# A minibinder's interface with 5,6,7,8-tetrahydromethanopterin hydro-lyase

Target, 5,6,7,8-tetrahydromethanopterin hydro-lyase from Pseudomonadota: MQIINRVMVGESLVGEGNEVAHIDLLIGPRGSAVETAFCNALTNNKDGFTSVLAVIEPNLPCKPNTVMYNKVTIRGSGQAMQLFGPAQSGIAKAVRDCVAEGVIPLEEADNLFICVGVFIHWQARDDSRIHDYNYQATKEAIQRAVTGRPTAAEILSLKS

Starting binder, 87 residues: DSAFERLVRRAEEAVAAGKPGAAFQDFLTEEEAIDILGHISYTRYKKKLKEDRDKGELKLSDEEIEELASESAKRMVEVFKAGLKAQ

Co-folded model of the target and the binder:
């Protein structure tokens, strides 16, 4: 029986200042709208959409298959390098560790897709913080998605 | 009423029924869950930007904060809905 059997959504905000990580995340099985969004993000360059596969190493995509895209327009090589480098590395490792820790069932990983919206501030400078904040934010977003956070009680705290 | 207002009512019902730990997606369709993600993302990011500005860590106008928070929140919803349309 498949545990992650529908589109699940999560988000997380970690860190501070220009290096803050703000992750929006979809996870879902083969056949879901997440697979379709994943494939569209990788093949569709029409509306100025920029996407990157998350990889553990060159030529080794993380599992679940994870596509990243920028949430705000990237205007310079600095932001692009930060997205493709430290943010990508942090995200790929977070996905890997969620599988290793059992947050994502290992037996389901090859049948799941992840779409991740990534924010890189144009004034961010500290690549180590970008890596660590995006690692932490991605782990939290996955954990929230698969455990159904926010809870009912947490939702009520948001309405104020 | 909005998706967020419906979510709040459902959350109130769950707490009243003794289930404060119920998952928010148990109340919602997939499309509603994405709309709520956008709302939560916008709200939290806008608040964080204002807090960081108040600490002197960022220099952004109110208009710039609104643009960043709004644009950031819209991209996930757009990605998901394009996936729904293509199915």

The site centres on the target's β-sheet, where nonpolar V9, L13, L26 and F119 mix with polar E11, H22 and D24. Binder helices 2 and 3 lie across this sheet and reach the loops around it. Helix 1 and the loop after it meet the target's C-terminal loop and helix, from G148 to K159.

All structures and effects described here are predictions from a structural model, and none has been verified by experiment. Each mutant is a single replacement in the working design, meaning the best binder so far, and is compared with that design.

## Helix 3 and the target's sheet

What M76W does, basically, is leave predicted binding as it was. The methionine on helix 3 rests against target D24, L25, L26 and Y69. Tryptophan keeps most of that patch, giving up Y69 and reaching V9. The larger ring seems to trade one surface for another, and the working design keeps methionine.

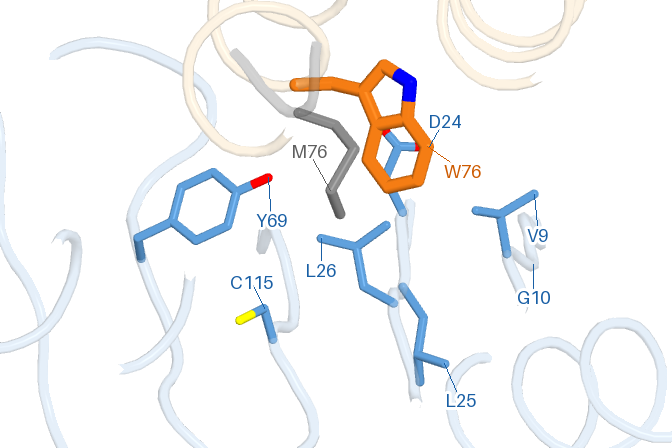
M76W near target V9, D24, L26 and Y69, with the old side chain in gray, the new one in orange and target residues in blue. These views use one predicted model apiece and draw its polar contacts as dashes; some don't hold up in repeat predictions, and the text doesn't count them.

With F80P, modelled binding holds steady against the working design. The phenylalanine, a turn further along helix 3, touches target V7 and L26, while proline reaches only L26. Proline usually strains a helix, and the contacts do not explain why it costs so little here. It is not carried forward.

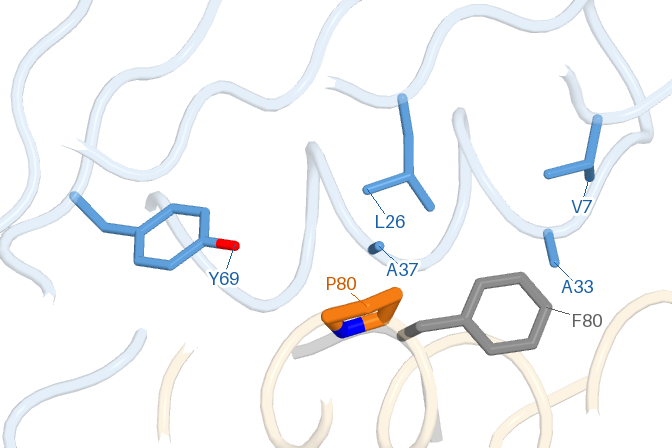
F80P with target V7, L26 and Y69.

The L84E mutant is about level with the working design in predicted binding. Leucine at the end of helix 3 leans on target A33, which glutamate only grazes. Binder R75 and A82 gain hydrogen bonds elsewhere, so either the leucine contact is minor or those gains offset it. L84 stays.

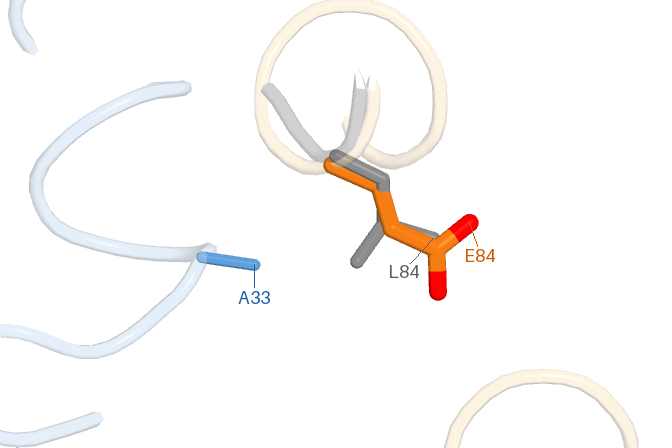
L84E beside target A33.

## Helix 2 and the ends of the binder

Relative to the working design, Y45L is predicted to bind far better. The tyrosine on helix 2 spreads across target L13, V20, H22 and F119, whereas leucine touches only H22 and F119. Nearby, binder R44 now reaches target L13, K48 forms a salt bridge with target E16, and D52 settles against target G17, although S41 loses its hydrogen bond to target H22.

A plausible reading is that tyrosine is too bulky for this spot, and that a compact nonpolar side chain lets the neighbouring stretch of helix seat better. Y45L joins the working design.

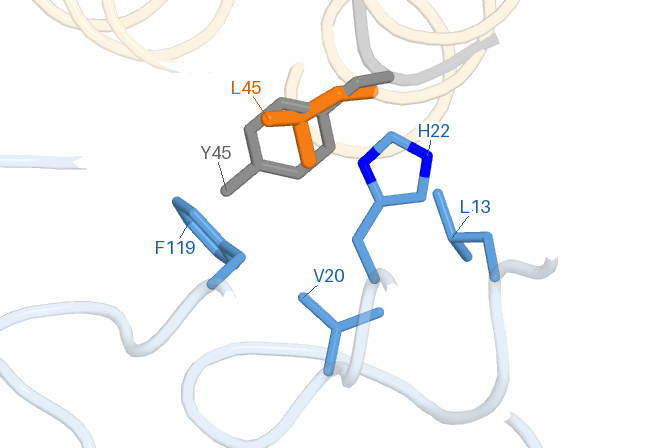
Y45L among target L13, V20, H22 and F119.

For V8I, the computed call is no real difference. Both valine and isoleucine at this helix 1 position lie against target K159. The extra carbon finds no new partner, and valine is retained.

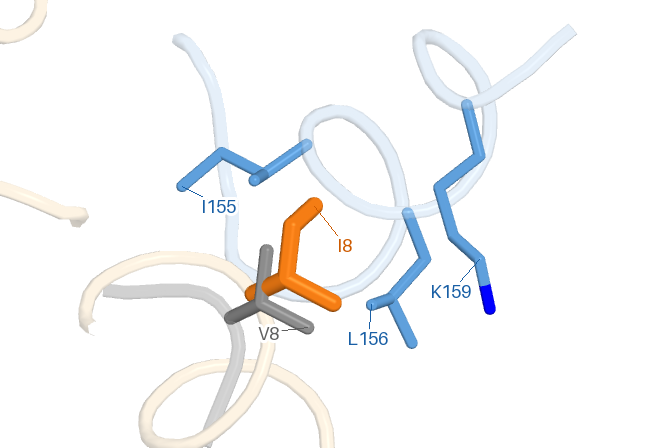
V8I with target I155, L156 and K159.

What Q87S does to predicted binding is leave it much as it is. The binder's terminal glutamine touches target A33, while the shorter serine has no lasting contact with the target. The chain end probably contributes little, and the replacement is set aside.

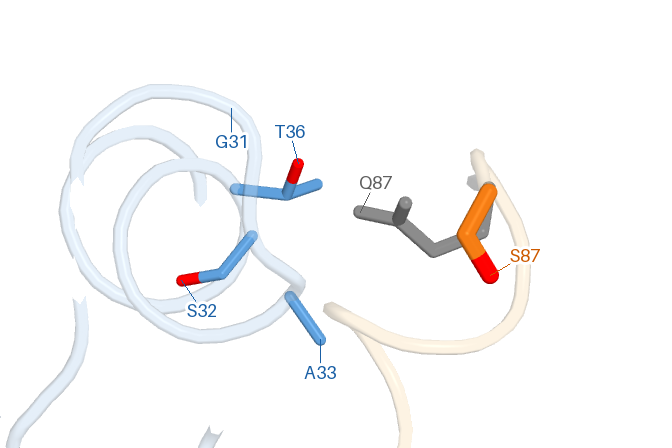
Q87S near target G31, S32, A33 and T36.

In the model, what S41R does is reduce binding. The serine in the middle of helix 2 forms a hydrogen bond with target D24. Arginine makes a salt bridge with that aspartate and also presses against target E11 and H22, but binder F24 loses target V9 and binder L37 loses target E11. The charge suits this acidic patch, yet the long side chain may crowd the sheet and displace other contacts. The working design keeps S41.

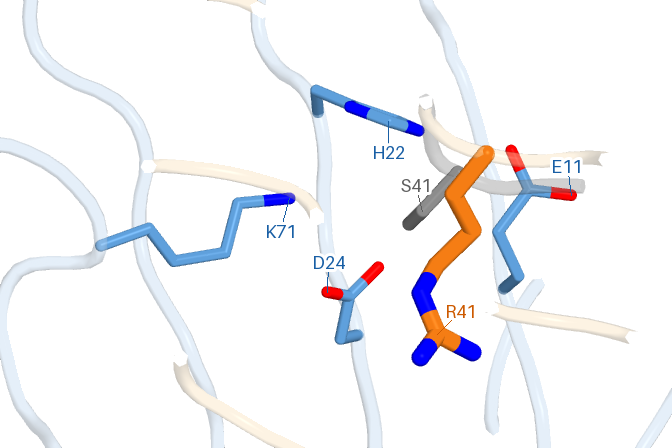
S41R with target E11, H22, D24 and K71.

## Polar positions facing the target's loops

With E30M, predicted binding stays level with the working design. Glutamate near the start of helix 2 lies against target V7, and methionine does the same. That contact apparently does not depend on charge, and E30 stays.

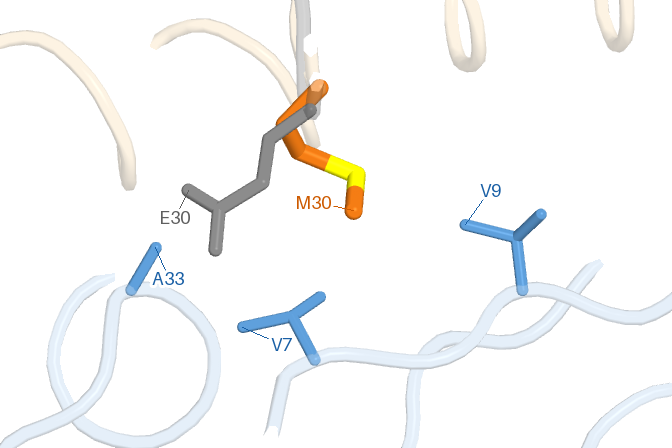
E30M near target V7, V9 and A33.

The E57L mutant is expected to bind about as well as the working design. In the loop between helices 2 and 3, the glutamate sits close to the like charge of target E16. Leucine replaces that pairing with simple packing, but binder K48 loses its salt bridge to E16. The two effects may cancel, and the replacement is not kept.

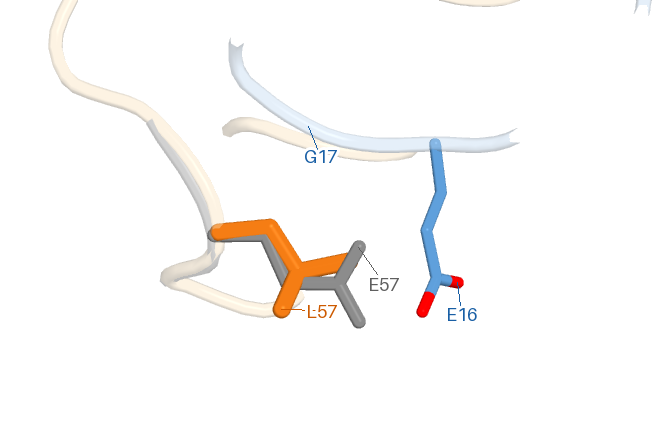
E57L beside target E16 and G17.

Relative to the working design, S72A is modelled to bind about the same. The serine on helix 3 forms a hydrogen bond with target K71, and alanine still touches the lysine without it. The bond seems to be worth little, perhaps because water can serve the lysine equally well. Serine remains.

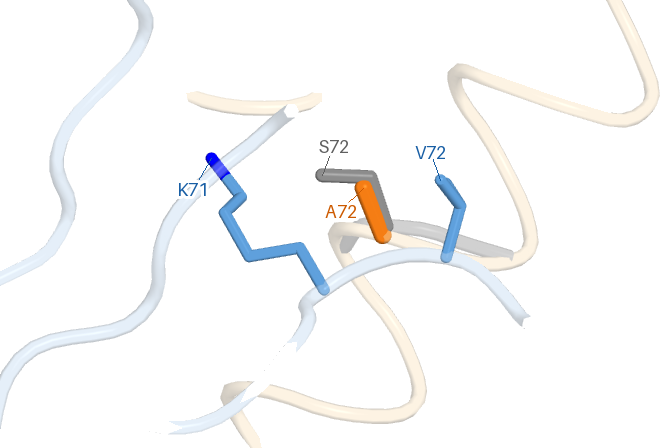
S72A with target K71 and V72.

## The sheet and the target's C-terminal segment

For I34L, the predicted call is worse. Isoleucine on helix 2 only brushes target L26, and leucine makes no stable contact at all. Binder F80 also shifts, leaving target D24, L25 and Y69 for V7. So small a direct loss hardly explains the result, though I34 may help position helix 3 over the sheet. Isoleucine is retained.

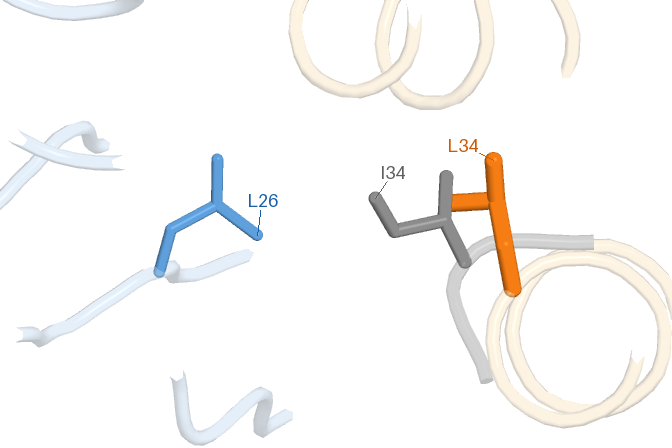
I34L beside target L26.

What F24N does to modelled binding is strengthen it. Phenylalanine, in the loop after helix 1, lies among target V9, R149, P150 and I155 and has a main-chain hydrogen bond with P150. Asparagine gives up that packing, and its side chain instead bonds to the backbone of target G148, R149 and P150, while its own backbone pairs with G148. Next door, binder Q25 moves from target V7 and V9 to R6.

Loops often leave backbone groups free to bond, and a short amide can both donate and accept, which probably suits this stretch better than an aromatic ring. F24N joins Y45L in the working design.

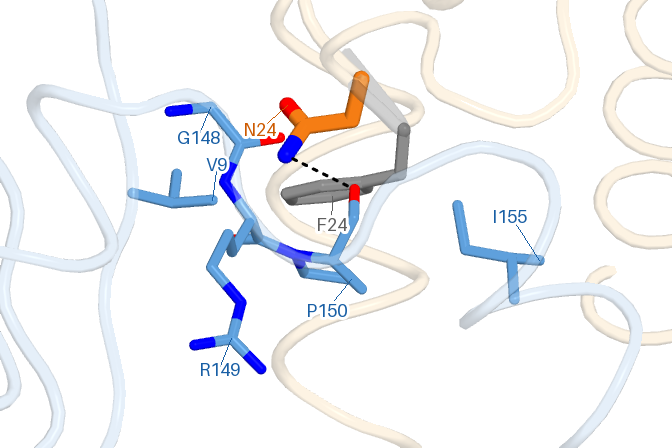
F24N with target V9, G148, R149, P150 and I155.

What I36L does, in essence, is leave computed binding where it was. Isoleucine on helix 2 meets target I155 and L158, while leucine meets P150 and I155. This nonpolar patch appears to accept either shape, and I36 stays.

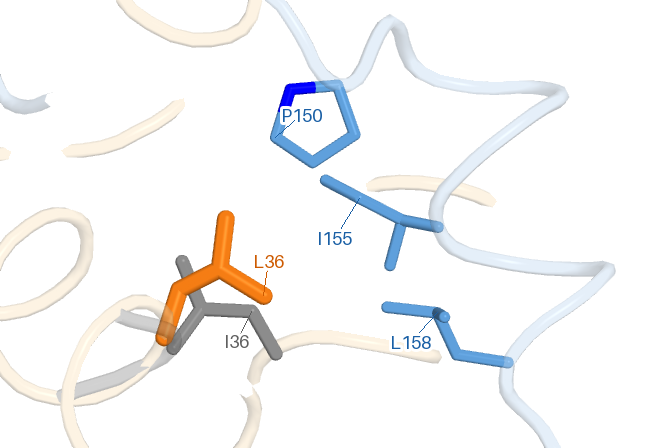
I36L with target P150, I155 and L158.

## Helix 2 along the target's N-terminal stretch

With binder replacement A33L, predicted binding holds steady. The alanine already touches target V9, and leucine reaches nothing further. There seems to be room for the extra bulk but no reward for it, so alanine is kept.

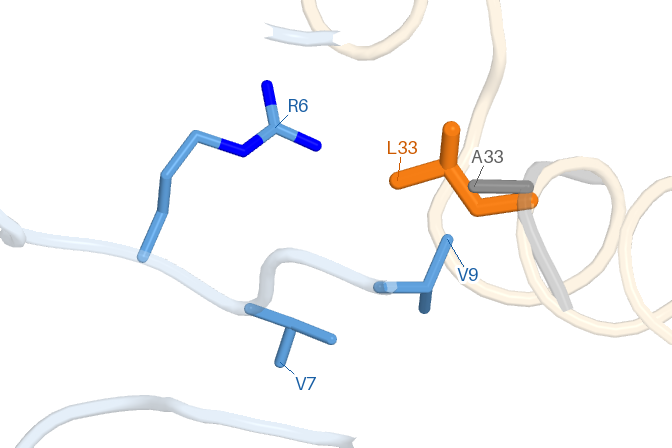
Binder A33L near target R6, V7 and V9.

The E30D mutant is much like the working design in modelled binding. Aspartate keeps the glutamate's contact with target V7 and adds a salt bridge to target R6. Meanwhile binder A33 loses target V9, and S72 loses its hydrogen bond to target K71. Taken with E30M, this suggests a tolerant position where neither length nor charge decides much. Glutamate remains.

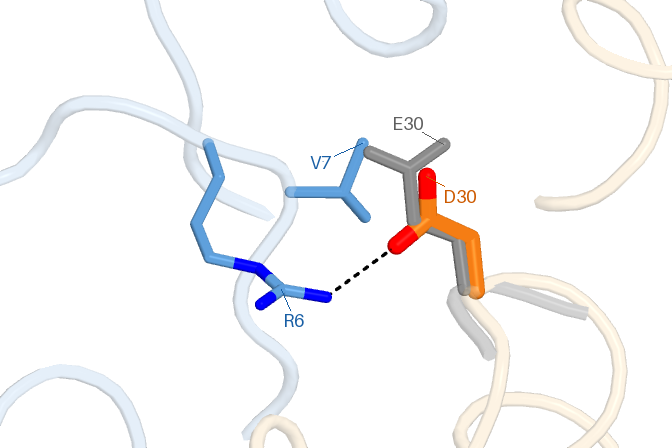
E30D beside target R6 and V7.

Relative to the working design, L37N is expected to bind about the same. Leucine lies along target V9, G10 and E11, whereas asparagine keeps V9 and forms a hydrogen bond with target D24. On this mixed surface, a polar bond may repay the lost packing. The replacement is not adopted.

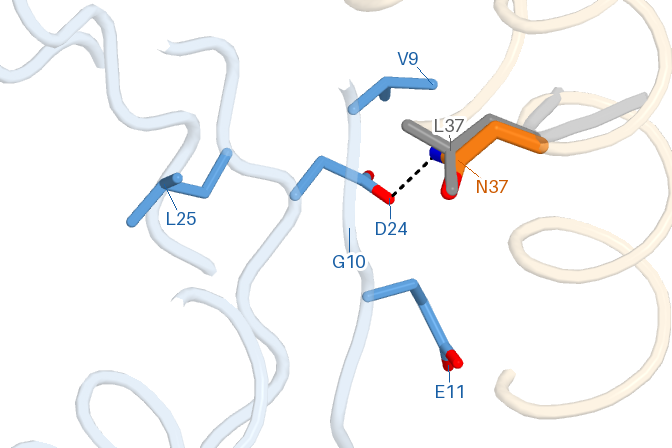
L37N with target V9, G10, E11 and D24.

## Helix against helix at the edges

For G83A, the computed call is no clear difference. Glycine late in helix 3 only skims target A33, T36 and A37, and alanine's methyl group makes firmer contact with them. Alanine also generally favors a helix, but binder F80 loses target D24 and L25, which may offset any gain. G83 stays.

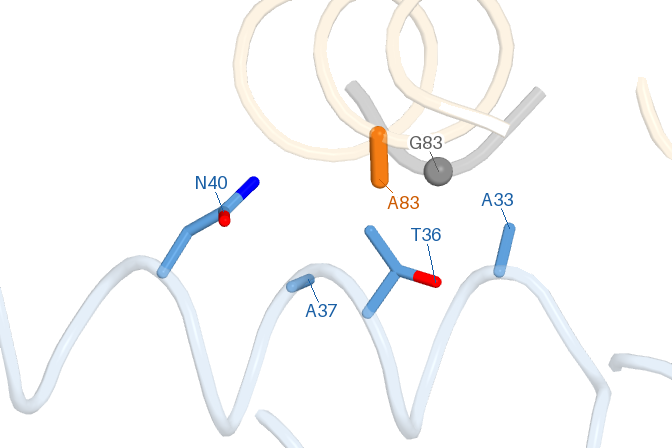
G83A with target A33, T36, A37 and N40.

What L7M does to predicted binding is leave it about as it is. Leucine on helix 1 is only just within reach of target I155, and methionine does no more. The position seems marginal to the interface, and leucine is kept.

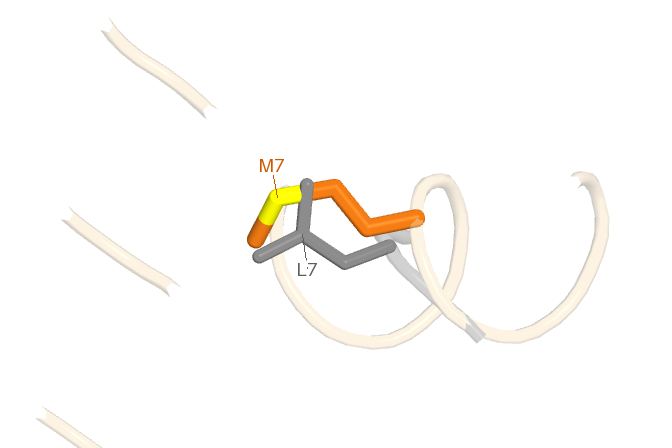
L7M on the binder, with no target residue close enough to be drawn.

## The whole interface

The best design overall carries Y45L and F24N. It is predicted to bind far better than the starting binder, and its interface is modelled with confidence.

Final binder: DSAFERLVRRAEEAVAAGKPGAANQDFLTEEEAIDILGHISYTRLKKKLKEDRDKGELKLSDEEIEELASESAKRMVEVFKAGLKAQ

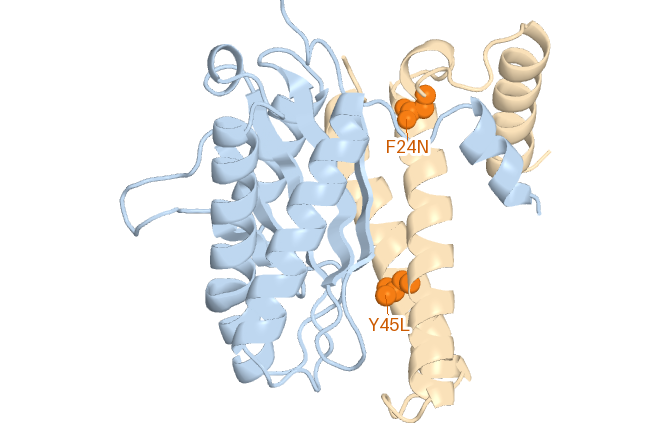
The final complex, with the target in pale blue, the binder in pale orange and the side chains of the Y45L and F24N replacements as orange spheres.

The predictions favor side chains that match the local space and polarity, even when a larger one touches more of the target. At binder position 45 they strongly prefer leucine to tyrosine against target H22 and F119. At position 24 they prefer asparagine, which bonds to the target backbone from G148 to P150. They also favor serine over arginine at 41, facing target D24, and isoleucine over leucine at 34, beside target L26.

The rest of the modelled interface is broad. Nonpolar binder residues F4, A11, V15, F27 and I40 cover the target's C-terminal segment. Basic R44 and K48 pair with target E11 and E16, L60 and L68 meet target W122, and R75 bonds to the target loops at G48, N70 and T73. None of these binder positions is varied here, so their roles are inferred from contacts alone.

Binder positions 7, 8, 30, 33, 36, 37, 57, 72, 76, 80, 83, 84 and 87 accept the replacements tried with little predicted change. What the predictions advise against is restoring the aromatic rings at 24 and 45, moving the side-chain branch at 34, or buying a salt bridge at 41 with a side chain as long as arginine.